The target was bacterial uL29, a protein of the large ribosomal subunit. The site was a lysine-rich helical surface together with the flanking loops, including the basic C-terminal tail.

Target sequence: MKTFQLRELSEKDLQITLKNNVDALENYRFQHATGQLENYKAVANAKKTIAKVKTLLREKELNINNKKKK

Starting minibinder, 84 residues: SRKERILEIYEDFYDEIIDAQADFIVKIDEADYEYEQNGHKDPSAYKRQLKYNAEKFEEEILELIREFHEKVKEVVEKEEEEES

Predicted complex (target, then binder):
């Protein structure tokens, strides 16, 4: 999911997205350790989403979204 | 307005930078994982992979800057044509 799409989400929805991707990443790592993981690209995608969502949540916490207004 | 259009172009550029940084972080994590999984057998190959990842990230950032510049240039040139 691209950053501009994630910006459409509320803070609550961003936190839900973060939790879901962290949980998914843990499950993918268990599947990899047991040889059951077939889609290794899903691990990379989860990591990318986590990084982007953390960035956006930090922006909201620090109130630095001012760039959109001016 | 011109100001609003330029601010939208800048916001898109900023978000594309965030996307590129996320991709780069994952590439570094993948290189670290592979080096660890093969018992640190080939440190020269690992270093080459890190350098390659950094070079690709730099190329992507430079391309985003060129695209940003061209979009802003188009907005300015169109308004000059309309005003003349």
């Amino acid at each position: 999911m691209k950053t501009f799409q994630l910006r459409e989400l509320s803070e609550k929805d961003l936190q839900i997205t973060l939790k879901n991707n962290v949980d998914a990443l843990e499950n993918y790592r268990f599947q990899h350790a047991t040889g059951q993981l077939e889609n290794y690209k899903a691990v990379a995608n989860a990591k990318k989403t986590i990084a982007k969502v953390k960035t956006l949540l930090r922006e909201k916490e620090l109130n630095i979204n001012n760039k959109k207004k001016k | 307005s011109r100001k609003e259009r330029i601010l939208e172009i800048y916001e898109d550029f900023y978000d594309e930078i965030i996307d590129a940084q996320a991709d780069f972080i994952v590439k570094i994590d993948e290189a670290d994982y592979e080096y660890e999984q093969n018992g640190h057998k080939d440190p020269s190959a690992y270093k080459r992979q890190l350098k390659y990842n950094a070079e690709k990230f730099e190329e992507e950032i430079l391309e985003l800057i060129r695209e940003f510049h061209e979009k802003v240039k188009e907005v300015v040139e169109k308004e000059e044509e309309e005003e003349s």

Nothing here was measured: the structures were predicted, and every binding outcome was inferred from them.

The starting binder made its contacts through its first helix. Its D15, D19 and D23 formed salt bridges with target R7, K52 and K48, respectively, while its I18, A22 and V26 laid a nonpolar strip against the site. Each variant below was made from the best design so far and compared with it.

## Variant 1: L7N, Y14R, E30F, D32I

Here L7N, Y14R, E30F and D32I together raised predicted binding. Binder Y14 had rested against target E59 and hydrogen-bonded to it. R14 instead hydrogen-bonded to target N65, although it brought its positive charge close to target R7. E30 had only grazed target A44, whereas F30 lay against target Y40, a plausible gain in aromatic contact. Binder positions 7 and 32 made no steady contact before or after. No single substitution could be credited, and all four were carried forward.

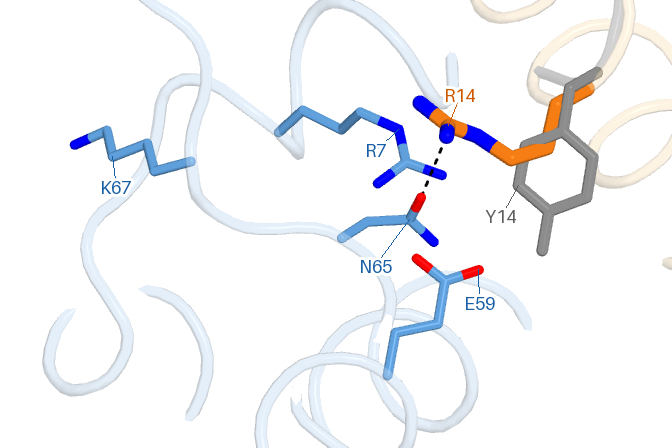
Y14R near target R7, E59, N65 and K67, with the old side chain in gray, the new one in orange and target residues in blue. Here and below, any dashes link polar atoms that lie close in one sampled model; the text goes by what most predictions agree on, which may be fewer bonds.

## Variant 2: D23E

The D23E variant was predicted to bind about as well as the best design so far. The longer glutamate kept the salt bridge to target K48, though it no longer nestled against that lysine. A flexible lysine could presumably reach either acid. D23 stayed.

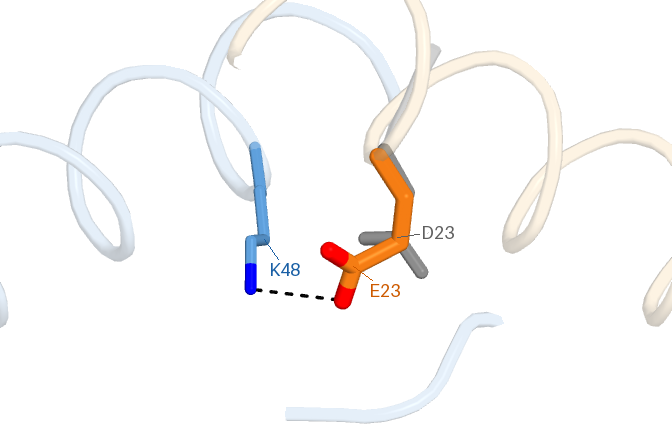
D23E beside target K48.

## Variant 3: E11W, D15Y, D19T, F30V

Combining E11W, D15Y, D19T and F30V seemed to hurt modelled binding badly. The binder could no longer be placed reliably, so only the old contacts offered clues. D15 had paired with target R7, D19 had paired with target K52 and hydrogen-bonded to target T3, and F30 had leaned on target Y40. Removing two acids from this basic site was a likely cause, though the effects could not be separated. The set was dropped.

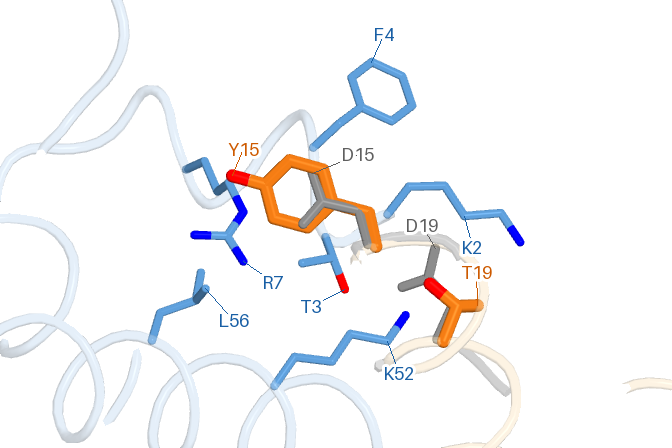
D15Y and D19T laid onto the earlier design's pose, near target K2, T3, R7 and K52.

## Variant 4: D15N, A22E

Predicted affinity fell sharply after D15N and A22E, and no dependable complex emerged. Asparagine kept roughly the shape of D15 but lacked the charge for its salt bridge to target R7. A22 had sat against target K48 and K52, where an acid might look attractive, but glutamate may have been too large. Either change could have been responsible, and neither was kept.

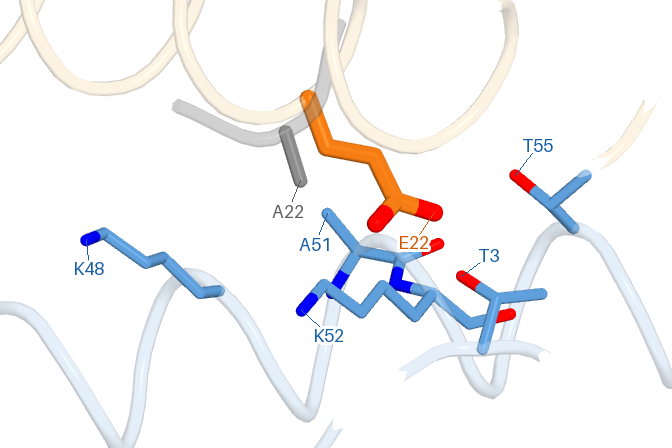
A22E superimposed on the earlier design's pose, with target K48, A51, K52 and T55.

## Variant 5: E11W, D15W

Here E11W and D15W greatly lowered computed binding, leaving the binder's position uncertain. By this stage E11 had no steady partner, whereas D15 lay against target T3 and R7. Replacing that small, charge-paired acid with a bulky indole looked like the more probable cause, although W11 could have contributed. Both were discarded.

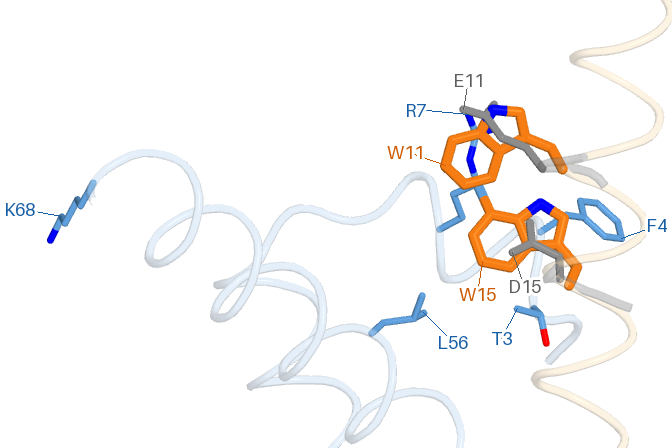
D15W and E11W with target T3, F4, R7 and K68.

## Variant 6: A22Q, Y33T

The A22Q and Y33T variant was expected to bind far less avidly than the best design so far, and it gave no trustworthy bound model. Glutamine demanded more room where alanine had fitted against target K48 and K52, while threonine removed the ring that had touched target H32. Crowding at position 22 was a reasonable suspicion, though the pair did not isolate it. Neither was retained.

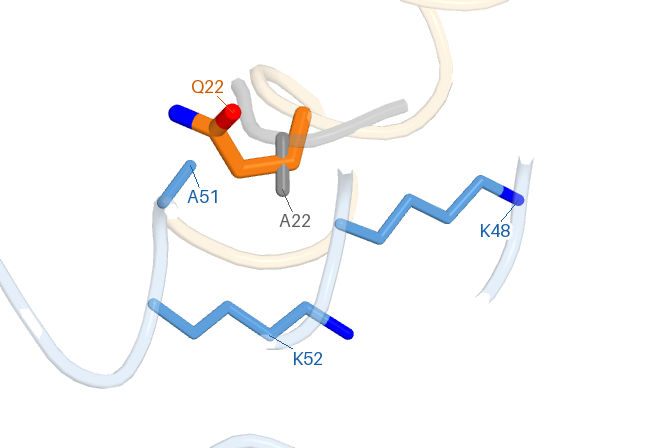
A22Q among target K48, A51 and K52.

## Variant 7: D15Q

On its own, D15Q appeared to do severe harm to predicted binding. The complex could not be modelled with confidence. Glutamine can hydrogen-bond, but it is neutral and longer than aspartate, so it could not reproduce the salt bridge to target R7. This suggested that losing D15 might have been enough to sink the earlier variants with tyrosine, asparagine or tryptophan there. D15 stayed.

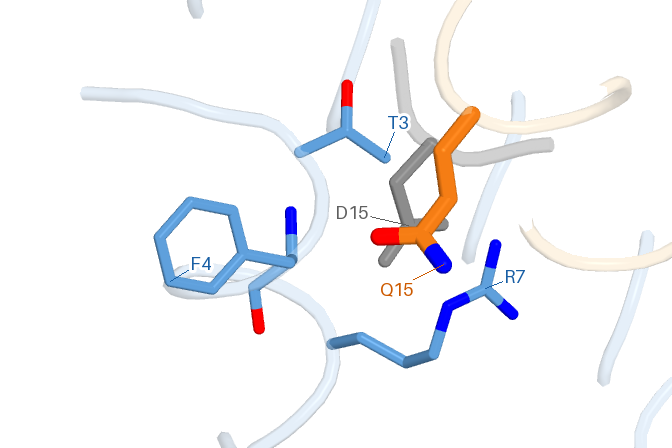
D15Q next to target T3, F4 and R7.

## Variant 8: E11I

Predicted affinity increased following E11I. Where glutamate had found no steady partner, isoleucine settled against target R7 and the tail residues N65, N66 and K67. Arginine and lysine carry long hydrocarbon stems beneath their charges, which probably gave the branched nonpolar side chain a suitable surface.

Elsewhere, binder N7 gained a hydrogen bond to the backbone of target N66, and D12 gained a salt bridge to target K67. Binder R14 paired with target E59 and lost its close approach to target R7. Against that, D19 lost its snug contact with target K52, as did V26 with target K47. E11I was carried forward.

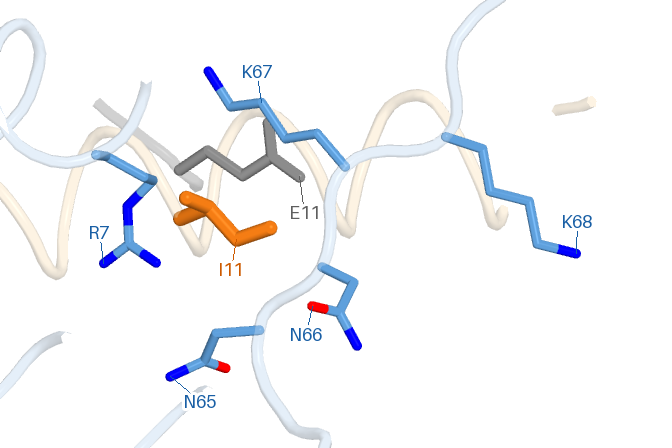
E11I with target R7 and N65 through K68.

## Variant 9: Y10F, I11F, V26L, F30M

Here Y10F, I11F, V26L and F30M lowered predicted binding by a wide margin. F11 still touched target N65 and K67 but lost target R7 and N66, and F10 gave up a faint contact with target N65. Binder N7 lost its hydrogen bond to the tail, D15 its contact with target F4, and I18 its contact with target K52.

Farther along the helix, L26 added target N45, M30 added target K41 and A44, and D29 hydrogen-bonded to target Y40. Those gains apparently did not offset the losses, perhaps because the altered side chains shifted how the helix sat. None was kept.

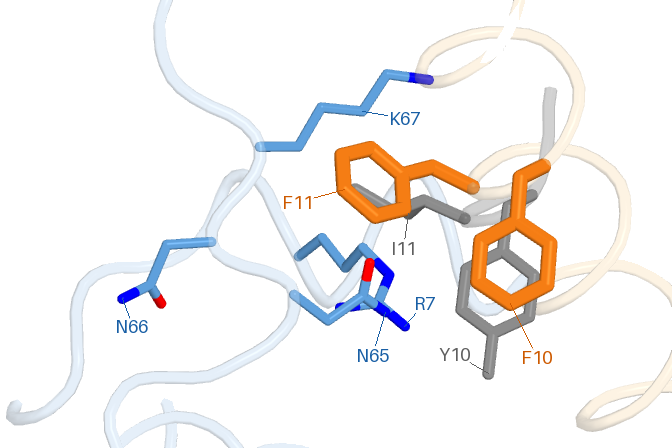
I11F and Y10F near target R7, N65, N66 and K67.

## Variant 10: E4D

The E4D variant was expected to bind much like the best design so far. Both acids only brushed target K68, so shortening the side chain probably had little to disturb. E4 remained.

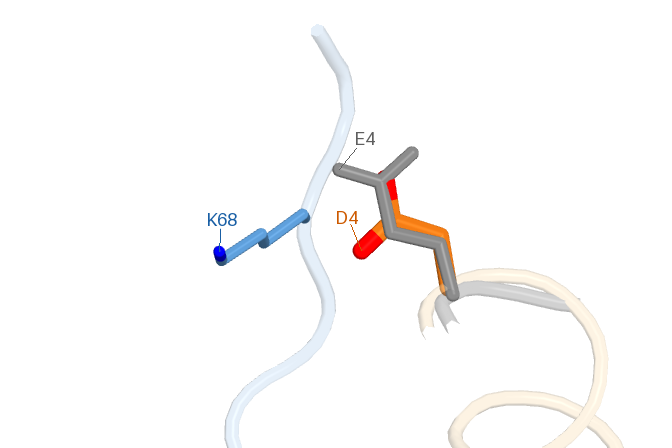
E4D beside target K68.

## Variant 11: Y10H

Y10H seemed not to matter for modelled binding. Histidine turned a glancing contact with target N65 into a hydrogen bond, but binder I11 lost touch with target N66 and D12 lost its salt bridge to target K67. The gain and losses may have cancelled, and Y10 was left in place.

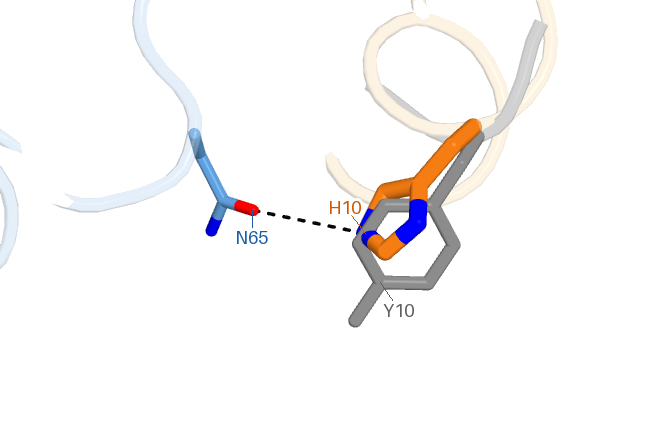
Y10H next to target N65.

## Variant 12: I18K

Computed affinity dropped steeply after I18K, with no reliable placement of the binder. Isoleucine had been tucked against target T3, K52 and T55 in the middle of the interface. Lysine probably spoiled that fit while bringing a positive charge close to target K52. I18 was retained.

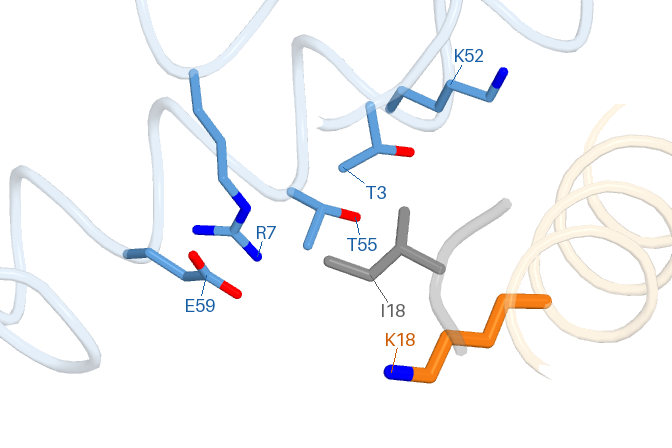
I18K among target T3, R7, K52 and T55.

## Variant 13: D15N, D19T, A22I, D29N

Here D15N, D19T, A22I and D29N cut predicted binding drastically, and the bound arrangement became uncertain. The set neutralized the acids that had paired with target R7, K52 and K47, and it enlarged the alanine lying against target K48 and K52. Given the D15Q result, losing D15 might have sufficed, so little could be concluded about the others. All four were dropped.

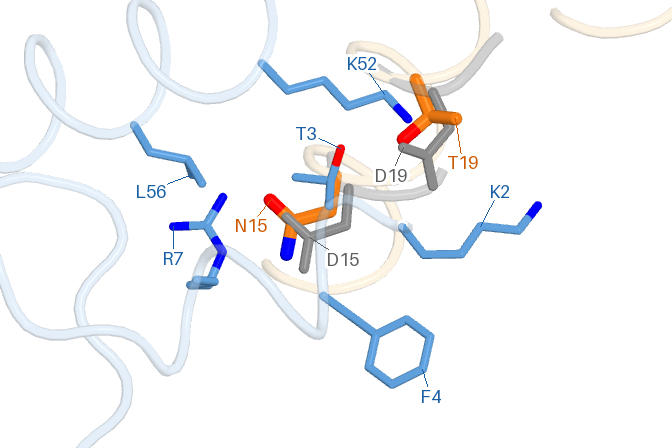
D15N and D19T overlaid on the earlier design's pose, with target T3, F4, R7 and K52.

## Variant 14: Y10F, D12E, A22S, Y33F

The variant carrying Y10F, D12E, A22S and Y33F was predicted to bind less avidly than the best design so far. F10 still skimmed target N65, but E12 lost the salt bridge to target K67, and S22 kept target K48 while losing K52. F33, lacking the tyrosine hydroxyl, gave up the hydrogen bond and contact with target H32 and lay against target Y40 instead.

Binder D15 also lost contact with target F4, and I18 with target K52 and T55. These conservative substitutions together seemed to loosen the center of the interface, and they were not kept.

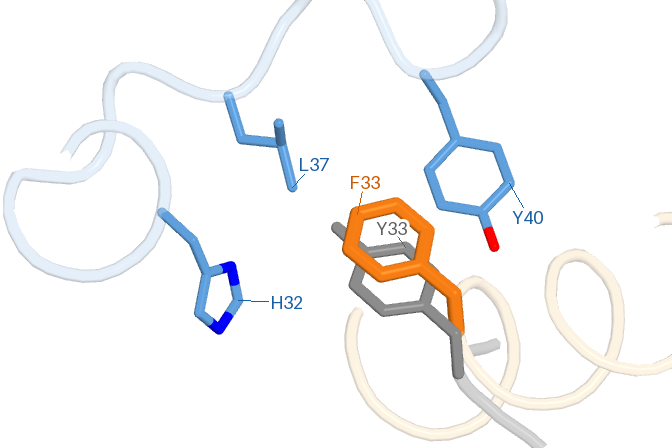
Y33F with target H32, L37 and Y40.

## Variant 15: I18K, D29A

Pairing I18K with D29A appeared very damaging to predicted binding, and no convincing complex formed in the model. Lysine again replaced the isoleucine seated against target T3, K52 and T55, while alanine removed a salt bridge to target K47. Because I18K alone had already caused a large loss, the cost of D29A remained unknown. Both were set aside.

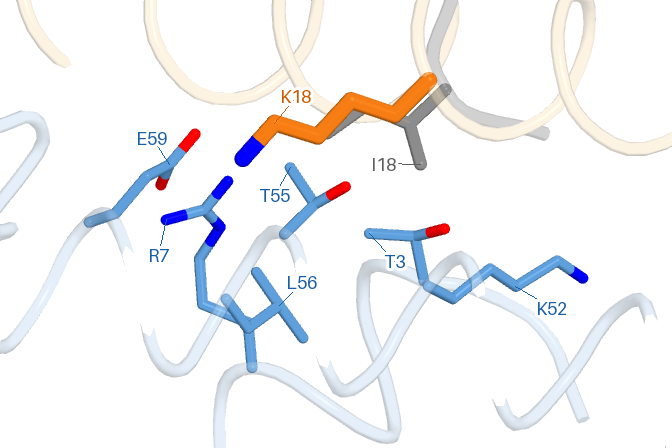
I18K laid onto the earlier design's pose, near target T3, K52, T55 and L56.

## Variant 16: A22D

Expected affinity decreased greatly following A22D, and the binder had no well-defined position. Although target K48 and K52 flanked this spot, an acid did not suit it. The alanine methyl probably lay against their hydrocarbon stems, with little room or water for a carboxylate. A need for something small and nonpolar also fitted the variants carrying glutamate, glutamine, isoleucine or serine here, though each included other changes. A22 stayed.

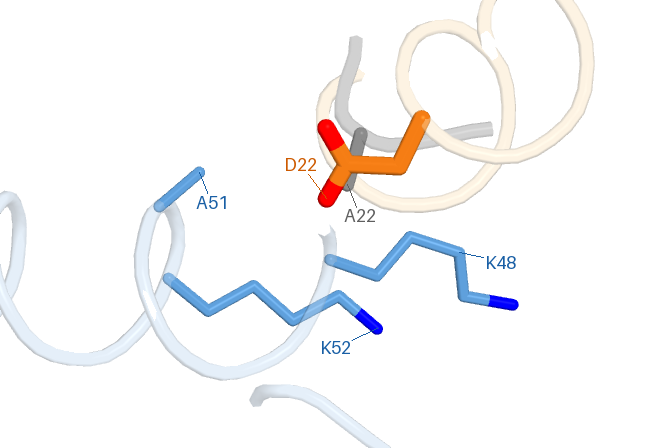
A22D with target K48, A51 and K52.

## Variant 17: D23S

Here D23S kept predicted binding steady. Serine gave up the salt bridge to target K48 and made only slight contact with it. Together with D23E, this suggested that the ion pair contributed little, as is common when water competes for both charges. The best design so far kept D23.

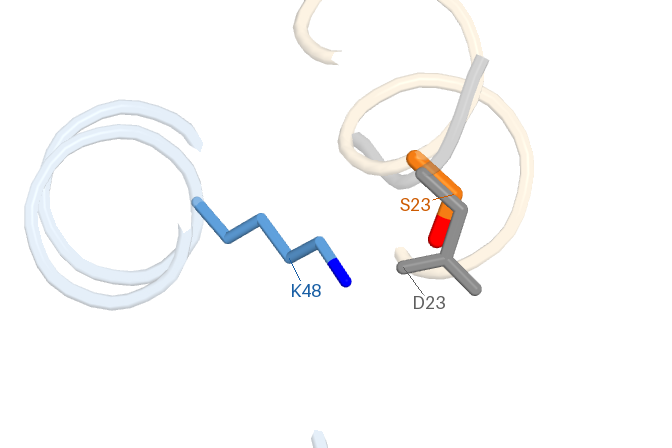
D23S beside target K48.

## Variant 18: E8N, Y33E

The E8N and Y33E variant was predicted to bind more avidly than the best design so far. E8 had only grazed target K67 and K68, whereas N8 rested against K68 and hydrogen-bonded to the backbone of target K69. E33 lost the tyrosine's interactions with target H32 and just brushed target K47.

Contacts along the tail also shifted. Binder E4 reached target K69, N7 moved its hydrogen bond from target N66 to N65, I11 exchanged target N65 for K68, and D12 lost its salt bridge to target K67. A better grip on the tail was a plausible explanation, although neither substitution was tested alone. Both were kept.

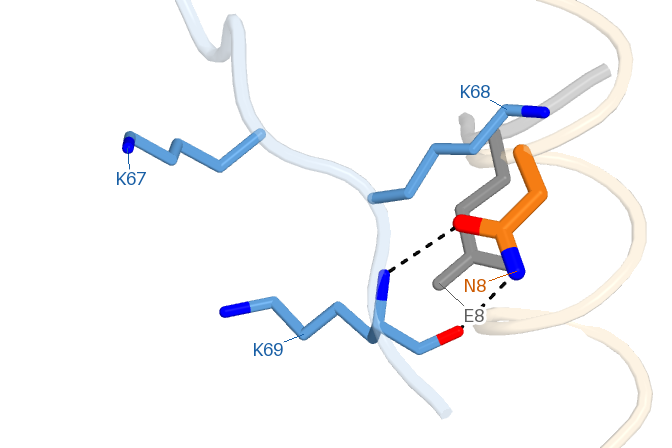
E8N near target K67, K68 and K69.

## The overall best design

Variant 18 was the overall best, with far better predicted binding than the start and a confidently modelled interface. It carried L7N, E8N, E11I, Y14R, E30F, D32I and Y33E.

Final sequence: SRKERINNIYIDFRDEIIDAQADFIVKIDFAIEEYEQNGHKDPSAYKRQLKYNAEKFEEEILELIREFHEKVKEVVEKEEEEES

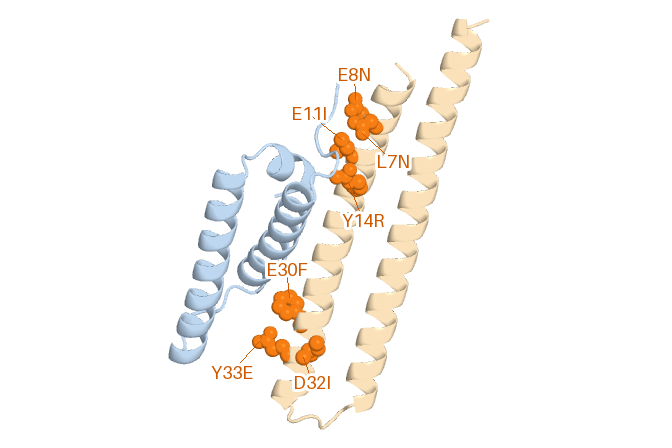
The whole final complex, with the target in pale blue, the binder in pale orange and side chains that differ from the start as orange spheres.

## What this target wanted from a binder

The predictions favored a helix with well-placed acids beside a closely fitting nonpolar strip. At its center were aspartate at binder position 15 for target R7, isoleucine at 18 against target T3, K52 and T55, and a small alanine at 22 against target K48 and K52. Binder D19 bonded to target T3 and K52, and V26 extended the strip, though both were changed only in combination with other substitutions.

The models also favored engaging the target's tail, most clearly through isoleucine at binder position 11. Asparagines at 7 and 8 and arginine at 14 added hydrogen bonds there, R14 paired with target E59, and F30 ended up against target A44, but these all arrived in groups. Binder positions 4, 10 and 23 tolerated the single substitutions tried.

The predictions argued against replacing the acid at 15 with a neutral residue, putting a positive charge at 18, or adding bulk or charge at 22. Less directly, they also disfavored large aromatic rings at 11, which appeared only in combinations that fared poorly.